# Designing a minibinder for a bacterial acylphosphatase

The target is an acylphosphatase from a Saprospiraceae bacterium. The site spans a helix bearing K56, K59, V60, W63 and N64, the following loop, and a strand running from M70 to E77, with the target's K4, E26 and R29 nearby.

Target sequence: MKLKGCYWKIRGKVQGVWYRASAKQEADRLGLRGHVNNEPDGSVCISVYGNAEDIKKFKVWCWNGPLNAMVESIEEEELPFIVLSDFAIHK

Starting binder, 86 residues: REIIVQRRYDMKISDLKDIVPDGTEVYGYRRIFVFDKEKNVLVDKNTGKELKDEDILNVAIFPDESDGKLVVVVNLKSKDEKNADQ

Computed backbone of the complex, before any changes:
């Protein structure tokens, strides 16, 4: 079991489709911590922390997203693991 | 620190035979499939329904860091809610 962090910048039809709320629901289900926010350029950004296998499952989910989302690309950066209490929606 | 950009590919299920082994799990919207290399189809793990090239739009592929194997996510043409049970 390996603890890690990832930052994703998700581009496509990802704002106005309940992506942030759906991402929080999935992250909570997987026991992952972090946050999700919209960006002015139309992207959704996620910082996620937890075990590597659950982060992989979350990344699979992020590629599909909620029903009306259309993800075109994901930029990824590795982050060091940090301890957080929840997965939060930020603006 | 490295920024990795992953994108969708305009490829078909039949193209997977050159990329992943028979039996590879492939993930769609709320569904898990198994790749049947002989038939070039995706077989829904829960229903047994087969998907062919005409049933998908494109594919996202990225490596699993733990074992180096490729993770495959398909973009389905139909995201029928009645078929998306878990």
């Amino acid at each position: 079991m390996k603890l890690k962090g990832c930052y994703w910048k998700i581009r496509g039809k990802v704002q106005g489709v309940w992506y942030r709320a759906s991402a929080k629901q999935e992250a909570d289900r997987l026991g992952l911590r972090g946050h999700v926010n919209n960006e002015p350029d139309g992207s959704v950004c996620i910082s996620v922390y937890g075990n590597a296998e659950d982060i992989k499952k979350f990344k699979v989910w992020c590629w599909n997203g909620p029903l009306n989302a259309m993800v075109e690309s994901i930029e990824e950066e590795e982050l060091p693991f940090i301890v957080l209490s929840d997965f939060a929606i930020h603006k | 620190r490295e920024i990795i950009v992953q994108r969708r590919y305009d490829m078909k299920i039949s193209d997977l035979k050159d990329i992943v082994p028979d039996g590879t799990e492939v993930y769609g919207y709320r569904r898990i499939f198994v790749f049947d290399k002989e038939k070039n189809v995706l077989v829904d793990k829960n229903t047994g329904k087969e998907l062919k090239d005409e049933d998908i739009l494109n594919v996202a592929i990225f490596p699993d860091e733990s074992d180096g194997k490729l993770v495959v996510v398909v973009n389905l043409k139909s995201k029928d809610e009645k078929n998306a049970d878990q």

All structures are computed, and each binding change reflects how a model rates the interface, not a measurement. Every mutant carries two binder edits and is compared with the parent, the best design so far.

## The strand edge and the helix face

What do R7→Y and K79→L do? R7 grazes target W63, E72 and S73, while K79 rests on target L67.

Result: A large predicted loss. Y7 packs on S73 and L79 keeps L67, but binder Y29 leaves target P66 and L67. New polar contacts elsewhere apparently do not compensate.

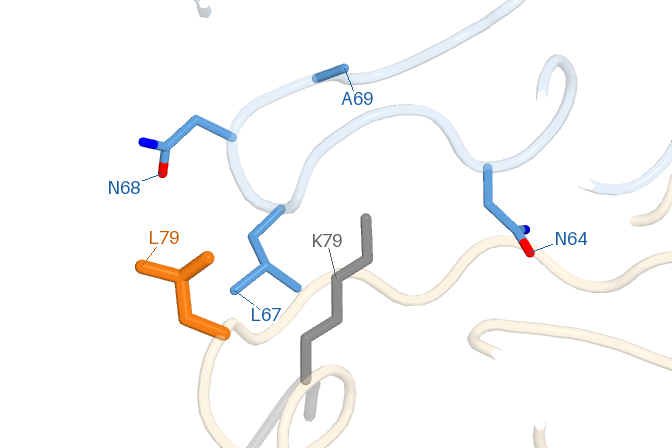
K79→L near target N64, L67 and N68, with the old side chain gray, the new one orange and the target blue. Each close-up shows one of several predicted models, with close polar atoms joined by dashes; only those that persist from model to model count as bonds in the text.

How about F62→W with E81→F? F62 lies against target K59 and W63, and E81 brushes target L67.

Result: The mutant is predicted to bind more weakly. W62 also reaches target V60, but F81 finds no steady partner, and binder Y29 again leaves P66 and L67.

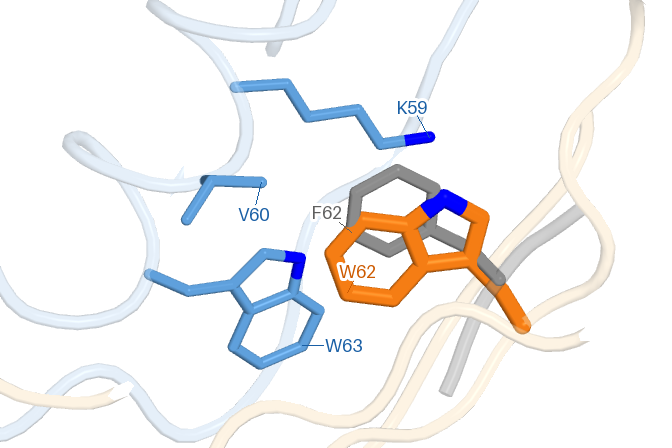
F62→W beside target K59, V60 and W63.

What follows from I4→K and F62→Q? I4 hydrogen-bonds to target E76, backbone to backbone, and F62 covers target K59 and W63.

Result: The predicted effect is strongly negative, with no reliable placement of the binder. Glutamine may be a poor substitute for a ring on this nonpolar surface, though K4 could contribute.

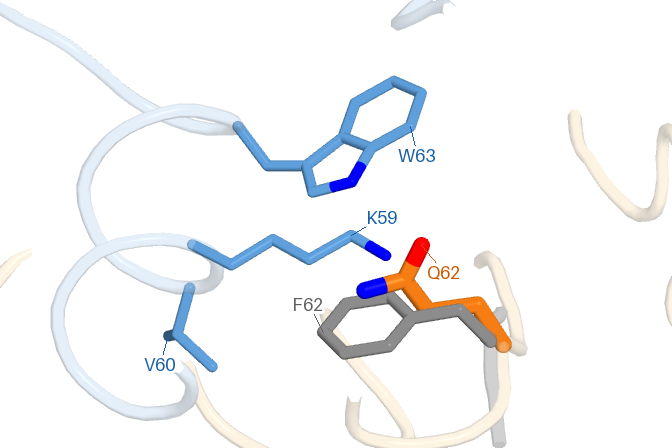
F62→Q on the parent's pose, near target K59, V60 and W63.

What about G28→A and A60→R? G28's backbone hydrogen-bonds to target N64, and A60 sits against target W63.

Result: The pair is predicted to impair binding severely, leaving the pose uncertain. Both edits enlarge small residues close to the target helix, so crowding is plausible.

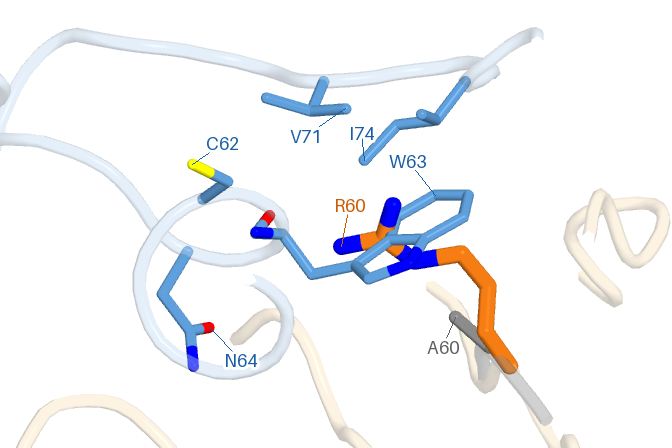
A60→R on the parent's pose, near target W63, N64 and I74.

How do R7→A and K79→E fare? R7 only skims target W63, E72 and S73, and K79 contacts target L67.

Result: A predicted gain, making this the parent. The pose shifts: A7 packs on target E72 and bonds to its backbone, binder I4 loses its bond to E76, and E79 only grazes target N68. A small residue at 7 may let the strands pair differently, although neither edit is tested alone.

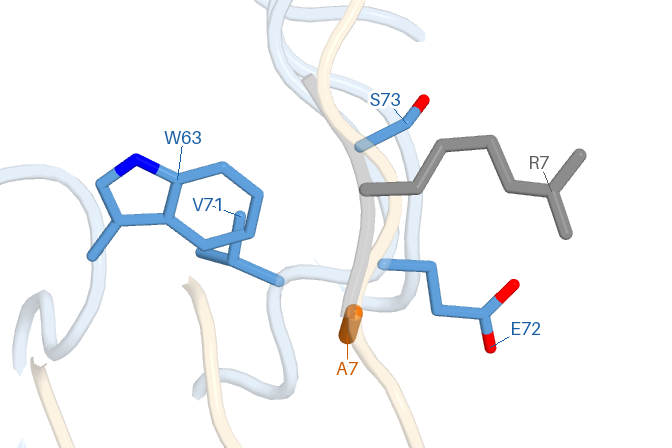
R7→A beside target W63, E72 and S73.

## Around the target helix

What happens with N75→Q and E79→T? Binder N75 hydrogen-bonds to target N64 and the backbone of W63, while E79 lightly touches target N68.

Result: The mutant is predicted to bind far more weakly. Q75 bonds to target A69's backbone instead, and T79 has no lasting contact. Glutamine may be too long for asparagine's bonds.

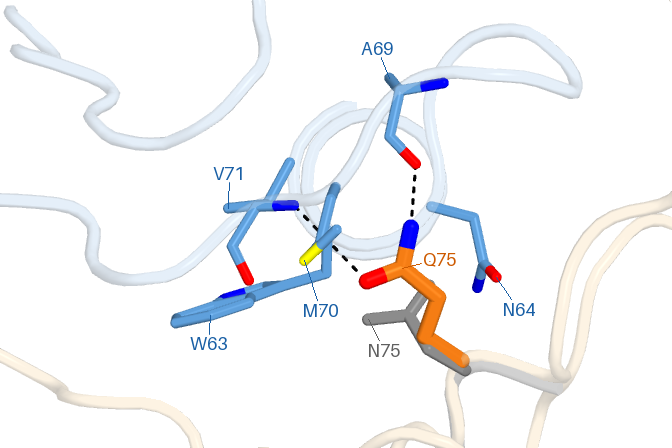
N75→Q among target W63, N64 and A69.

Where do N58→V and F62→V lead? N58 brushes target V71, and F62 packs against target K59 and W63.

Result: A large predicted loss, with no dependable pose. Valine is nonpolar but may be too short to replace the ring, and V58 could share responsibility.

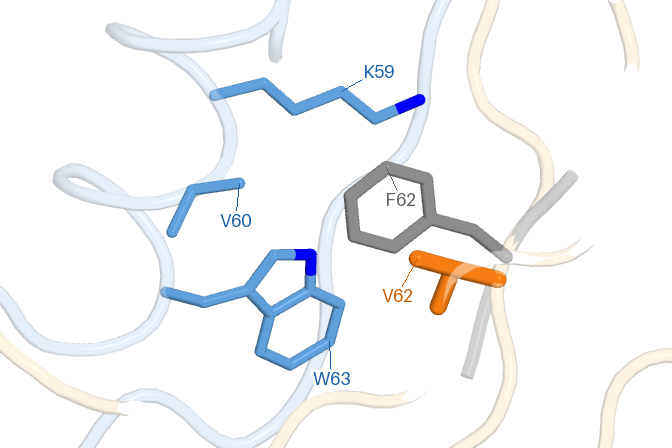
F62→V on the parent's pose, near target K59, V60 and W63.

## The acidic patch and its surroundings

What comes of E2→M and V71→A? E2 touches target E77 and shares the charge of nearby E75 and E77. Binder V71 skims target K56 and V60.

Result: The pair is predicted to be strongly deleterious, and the binder is not confidently placed. Removing repulsion ought to help, so trimming V71 may disturb the binder's own packing.

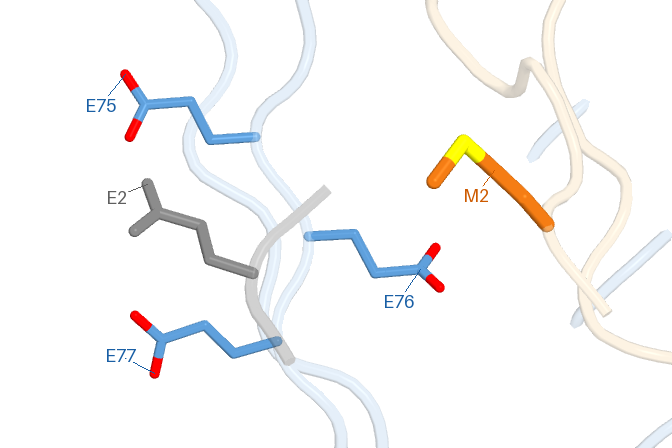
E2→M on the parent's pose, near target E75 and E77.

And E2→R with Q6→M? E2 faces acidic target E75 and E77, while Q6 grazes target W63, E72 and S73.

Result: These edits are predicted to improve binding, and both enter the parent. R2 forms salt bridges with both glutamates, and M6 packs on S73. Turning repulsion into attraction is the likeliest reason, though M6 may help.

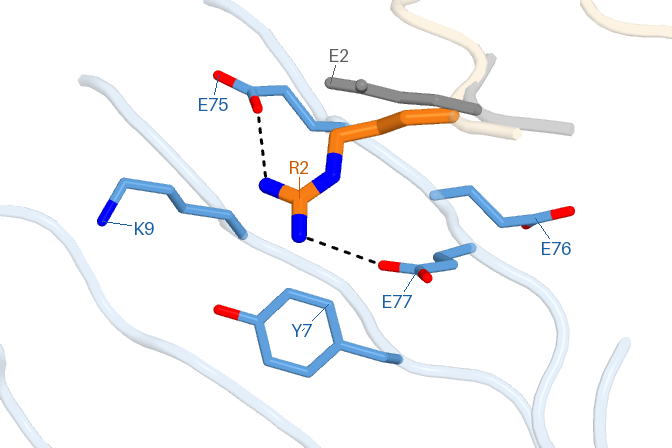
E2→R beside target E75 and E77.

What do E65→W and N83→I change? E65 forms a salt bridge with target K4, close to acidic E76, and N83 brushes target L67.

Result: The predicted effect is sharply negative, and no clear pose emerges. Tryptophan cannot supply the salt bridge, which may be part of the cost.

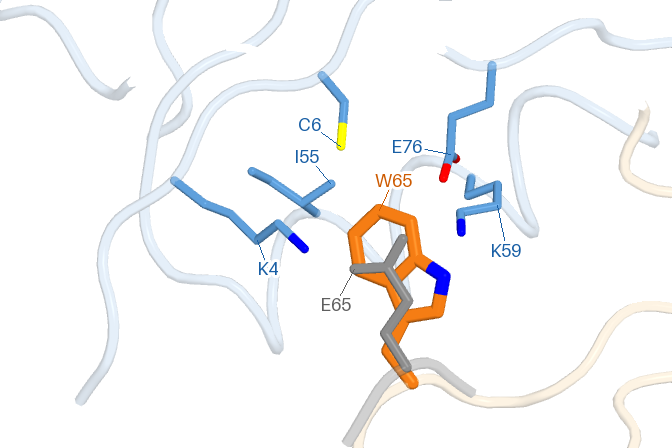
E65→W near target K4, K59 and E76.

## The target loop and the paired strands

How does Y29→I with N40→L compare? Y29 packs on target N64 and bonds to it through its own backbone. N40 has no regular target partner.

Result: Binding is predicted to be much weaker. I29 keeps both interactions and L40 stays uninvolved, while binder K82 loses target L67. The contacts explain little of so large a drop.

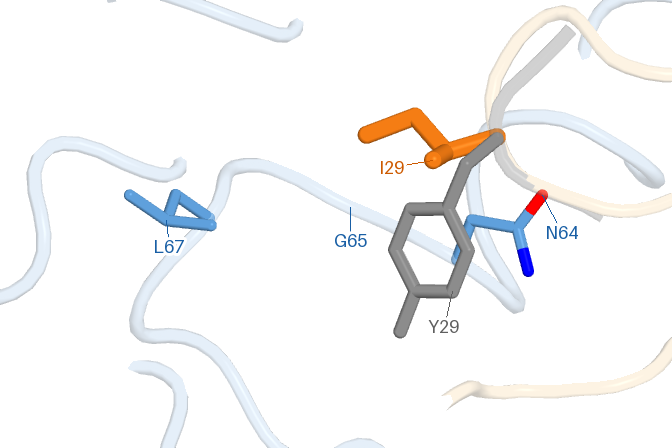
Y29→I beside target N64, G65 and L67.

What about M6→L and Y29→K? M6 rests on target S73, and Y29 packs against and bonds to target N64.

Result: A large predicted loss. L6 only skims the target. K29 adds hydrogen bonds to the backbone of target G65 and P66 but stops packing on N64, and binder K82 leaves L67. The extra bonds may not replace lost packing.

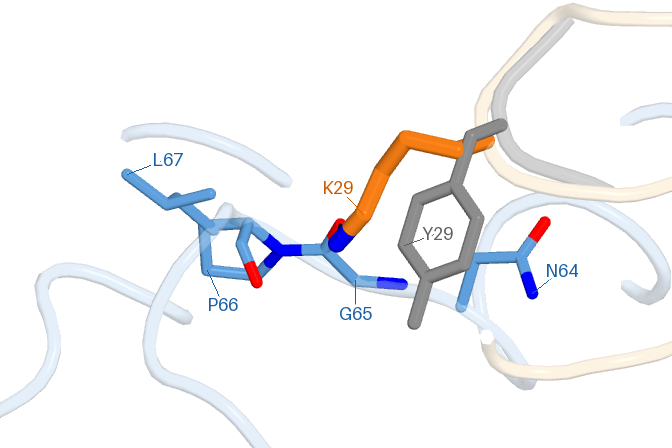
Y29→K beside target N64, G65 and P66.

What is the effect of R2→S and A7→E? R2 bridges target E75 and E77, and A7 pairs with target E72.

Result: The edits are predicted to impair binding greatly, leaving no trustworthy pose. Serine cannot form salt bridges, and E7 would bring like charge near E72; either could matter.

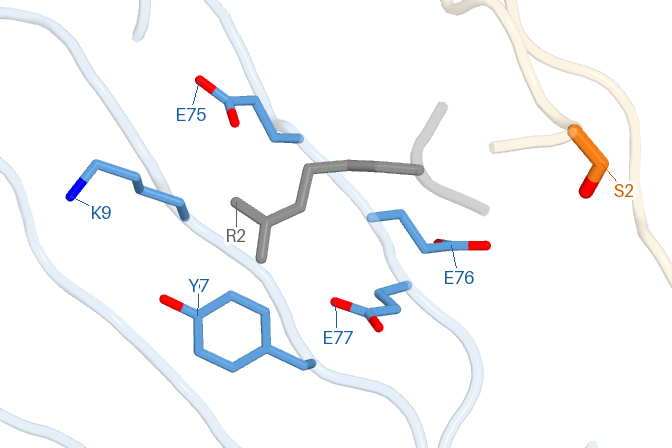
R2→S on the parent's pose, near target E75 and E77.

How do M6→Y and N58→F perform? M6 contacts target S73, while N58 hardly reaches target V71.

Result: The mutant is predicted to bind less tightly. Y6 keeps S73 and F58 packs on target W63, but binder Y29 and V74 lose their backbone bonds to target N64. The added bulk may displace them.

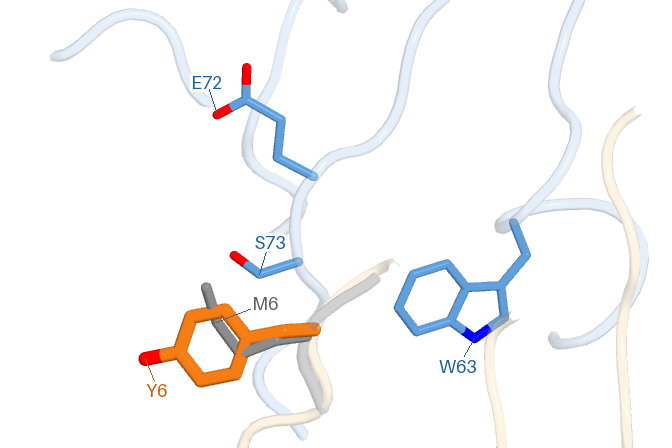
M6→Y beside target W63, E72 and S73.

What do L57→A and F62→W bring? L57 lies on target M70, and F62 on target K59 and W63.

Result: The pair is predicted to be neutral, and the parent stays. A57 still touches M70, W62 adds target V60, and binder K82 leaves L67. Tryptophan seems tolerable here, hinting that the earlier loss involves E81→F, although the parents differ.

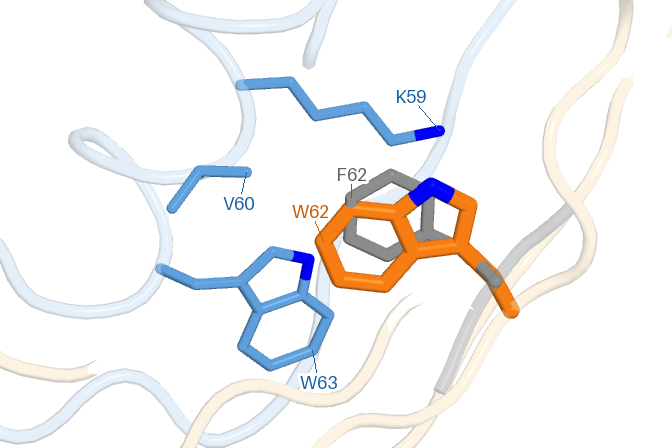
F62→W against target K59, V60 and W63.

What follows R2→D and Y29→R? R2 pairs with target E75 and E77, while Y29 holds target N64.

Result: A predicted loss. D2 touches E77 without either salt bridge. R29 keeps N64 and adds bonds to the target's N64 and G65 backbone, which apparently do not offset the charge reversal.

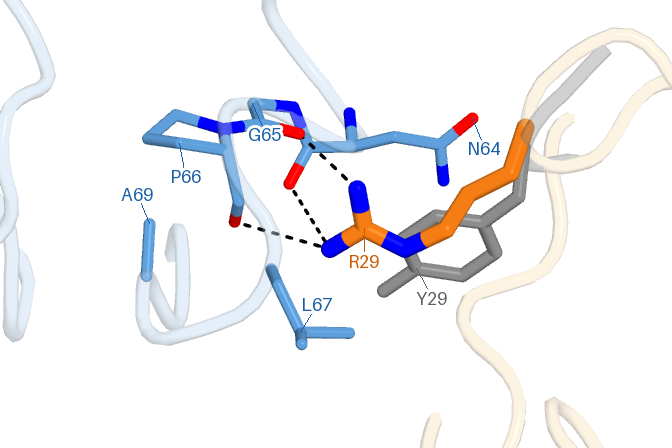
Y29→R beside target N64, G65 and P66.

What happens with V5→Y and A7→Q? V5 packs on target W63 and pairs with target I74's backbone, while A7 pairs with target E72.

Result: The mutant is predicted to bind far more weakly. Both residues keep their backbone bonds and gain contacts, but binder N75 loses its bond to W63, and binder R30 its salt bridge to target E26. Larger side chains may push the binder out of position.

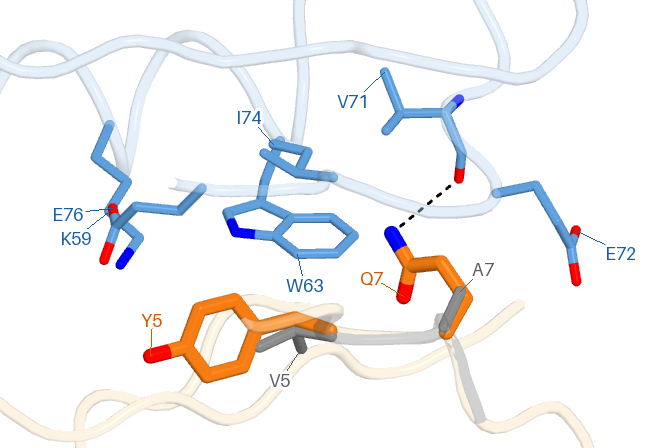
V5→Y and A7→Q near target W63, E72 and I74.

And V5→L with A60→K? Both original residues pack on target W63, and V5 also bonds to target I74's backbone.

Result: The predicted effect is strongly negative, with the pose unresolved. Like the other enlargements at these positions, this suggests little spare room around W63.

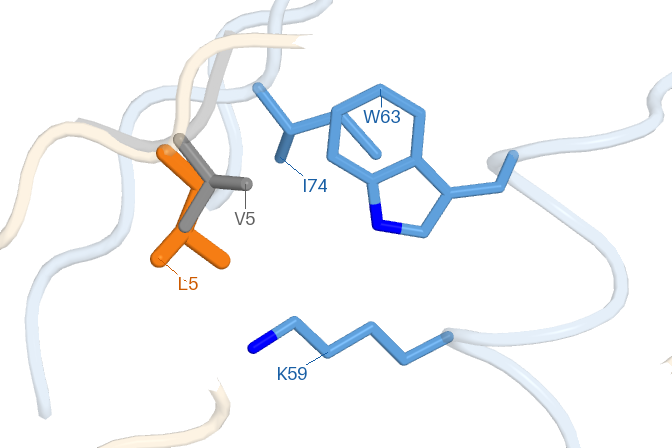
V5→L near target K59, W63 and I74.

## What the target wants

The best design carries E2→R, Q6→M, R7→A and K79→E. It is predicted to bind much more tightly than the starting binder, with a confidently modelled interface.

Final binder: RRIIVMARYDMKISDLKDIVPDGTEVYGYRRIFVFDKEKNVLVDKNTGKELKDEDILNVAIFPDESDGKLVVVVNLKSEDEKNADQ

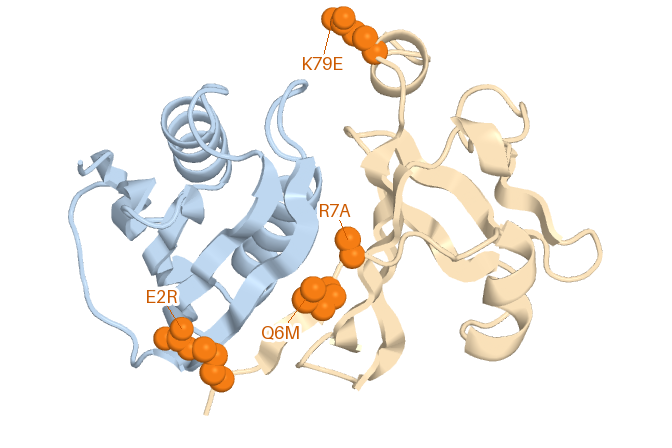
The final complex, with the target pale blue, the binder pale orange and changed side chains as orange spheres.

Because edits come in pairs, individual preferences remain inferences. The predictions favor a binder strand whose I3, V5 and A7 pair with the backbone of target E76, I74 and E72, with arginine at binder position 2 facing target E75 and E77.

Around target W63, they favor compact nonpolar residues at binder positions 5, 7 and 60, and an aromatic ring at 62. Binder Y29, V74 and N75 hold target N64, while binder R30, D64 and E65 form salt bridges with target E26, K56 and K4.

The predictions argue against acidic residues facing the target's glutamates, bulk that crowds W63, and trading established packing or hydrogen bonds for new contacts elsewhere.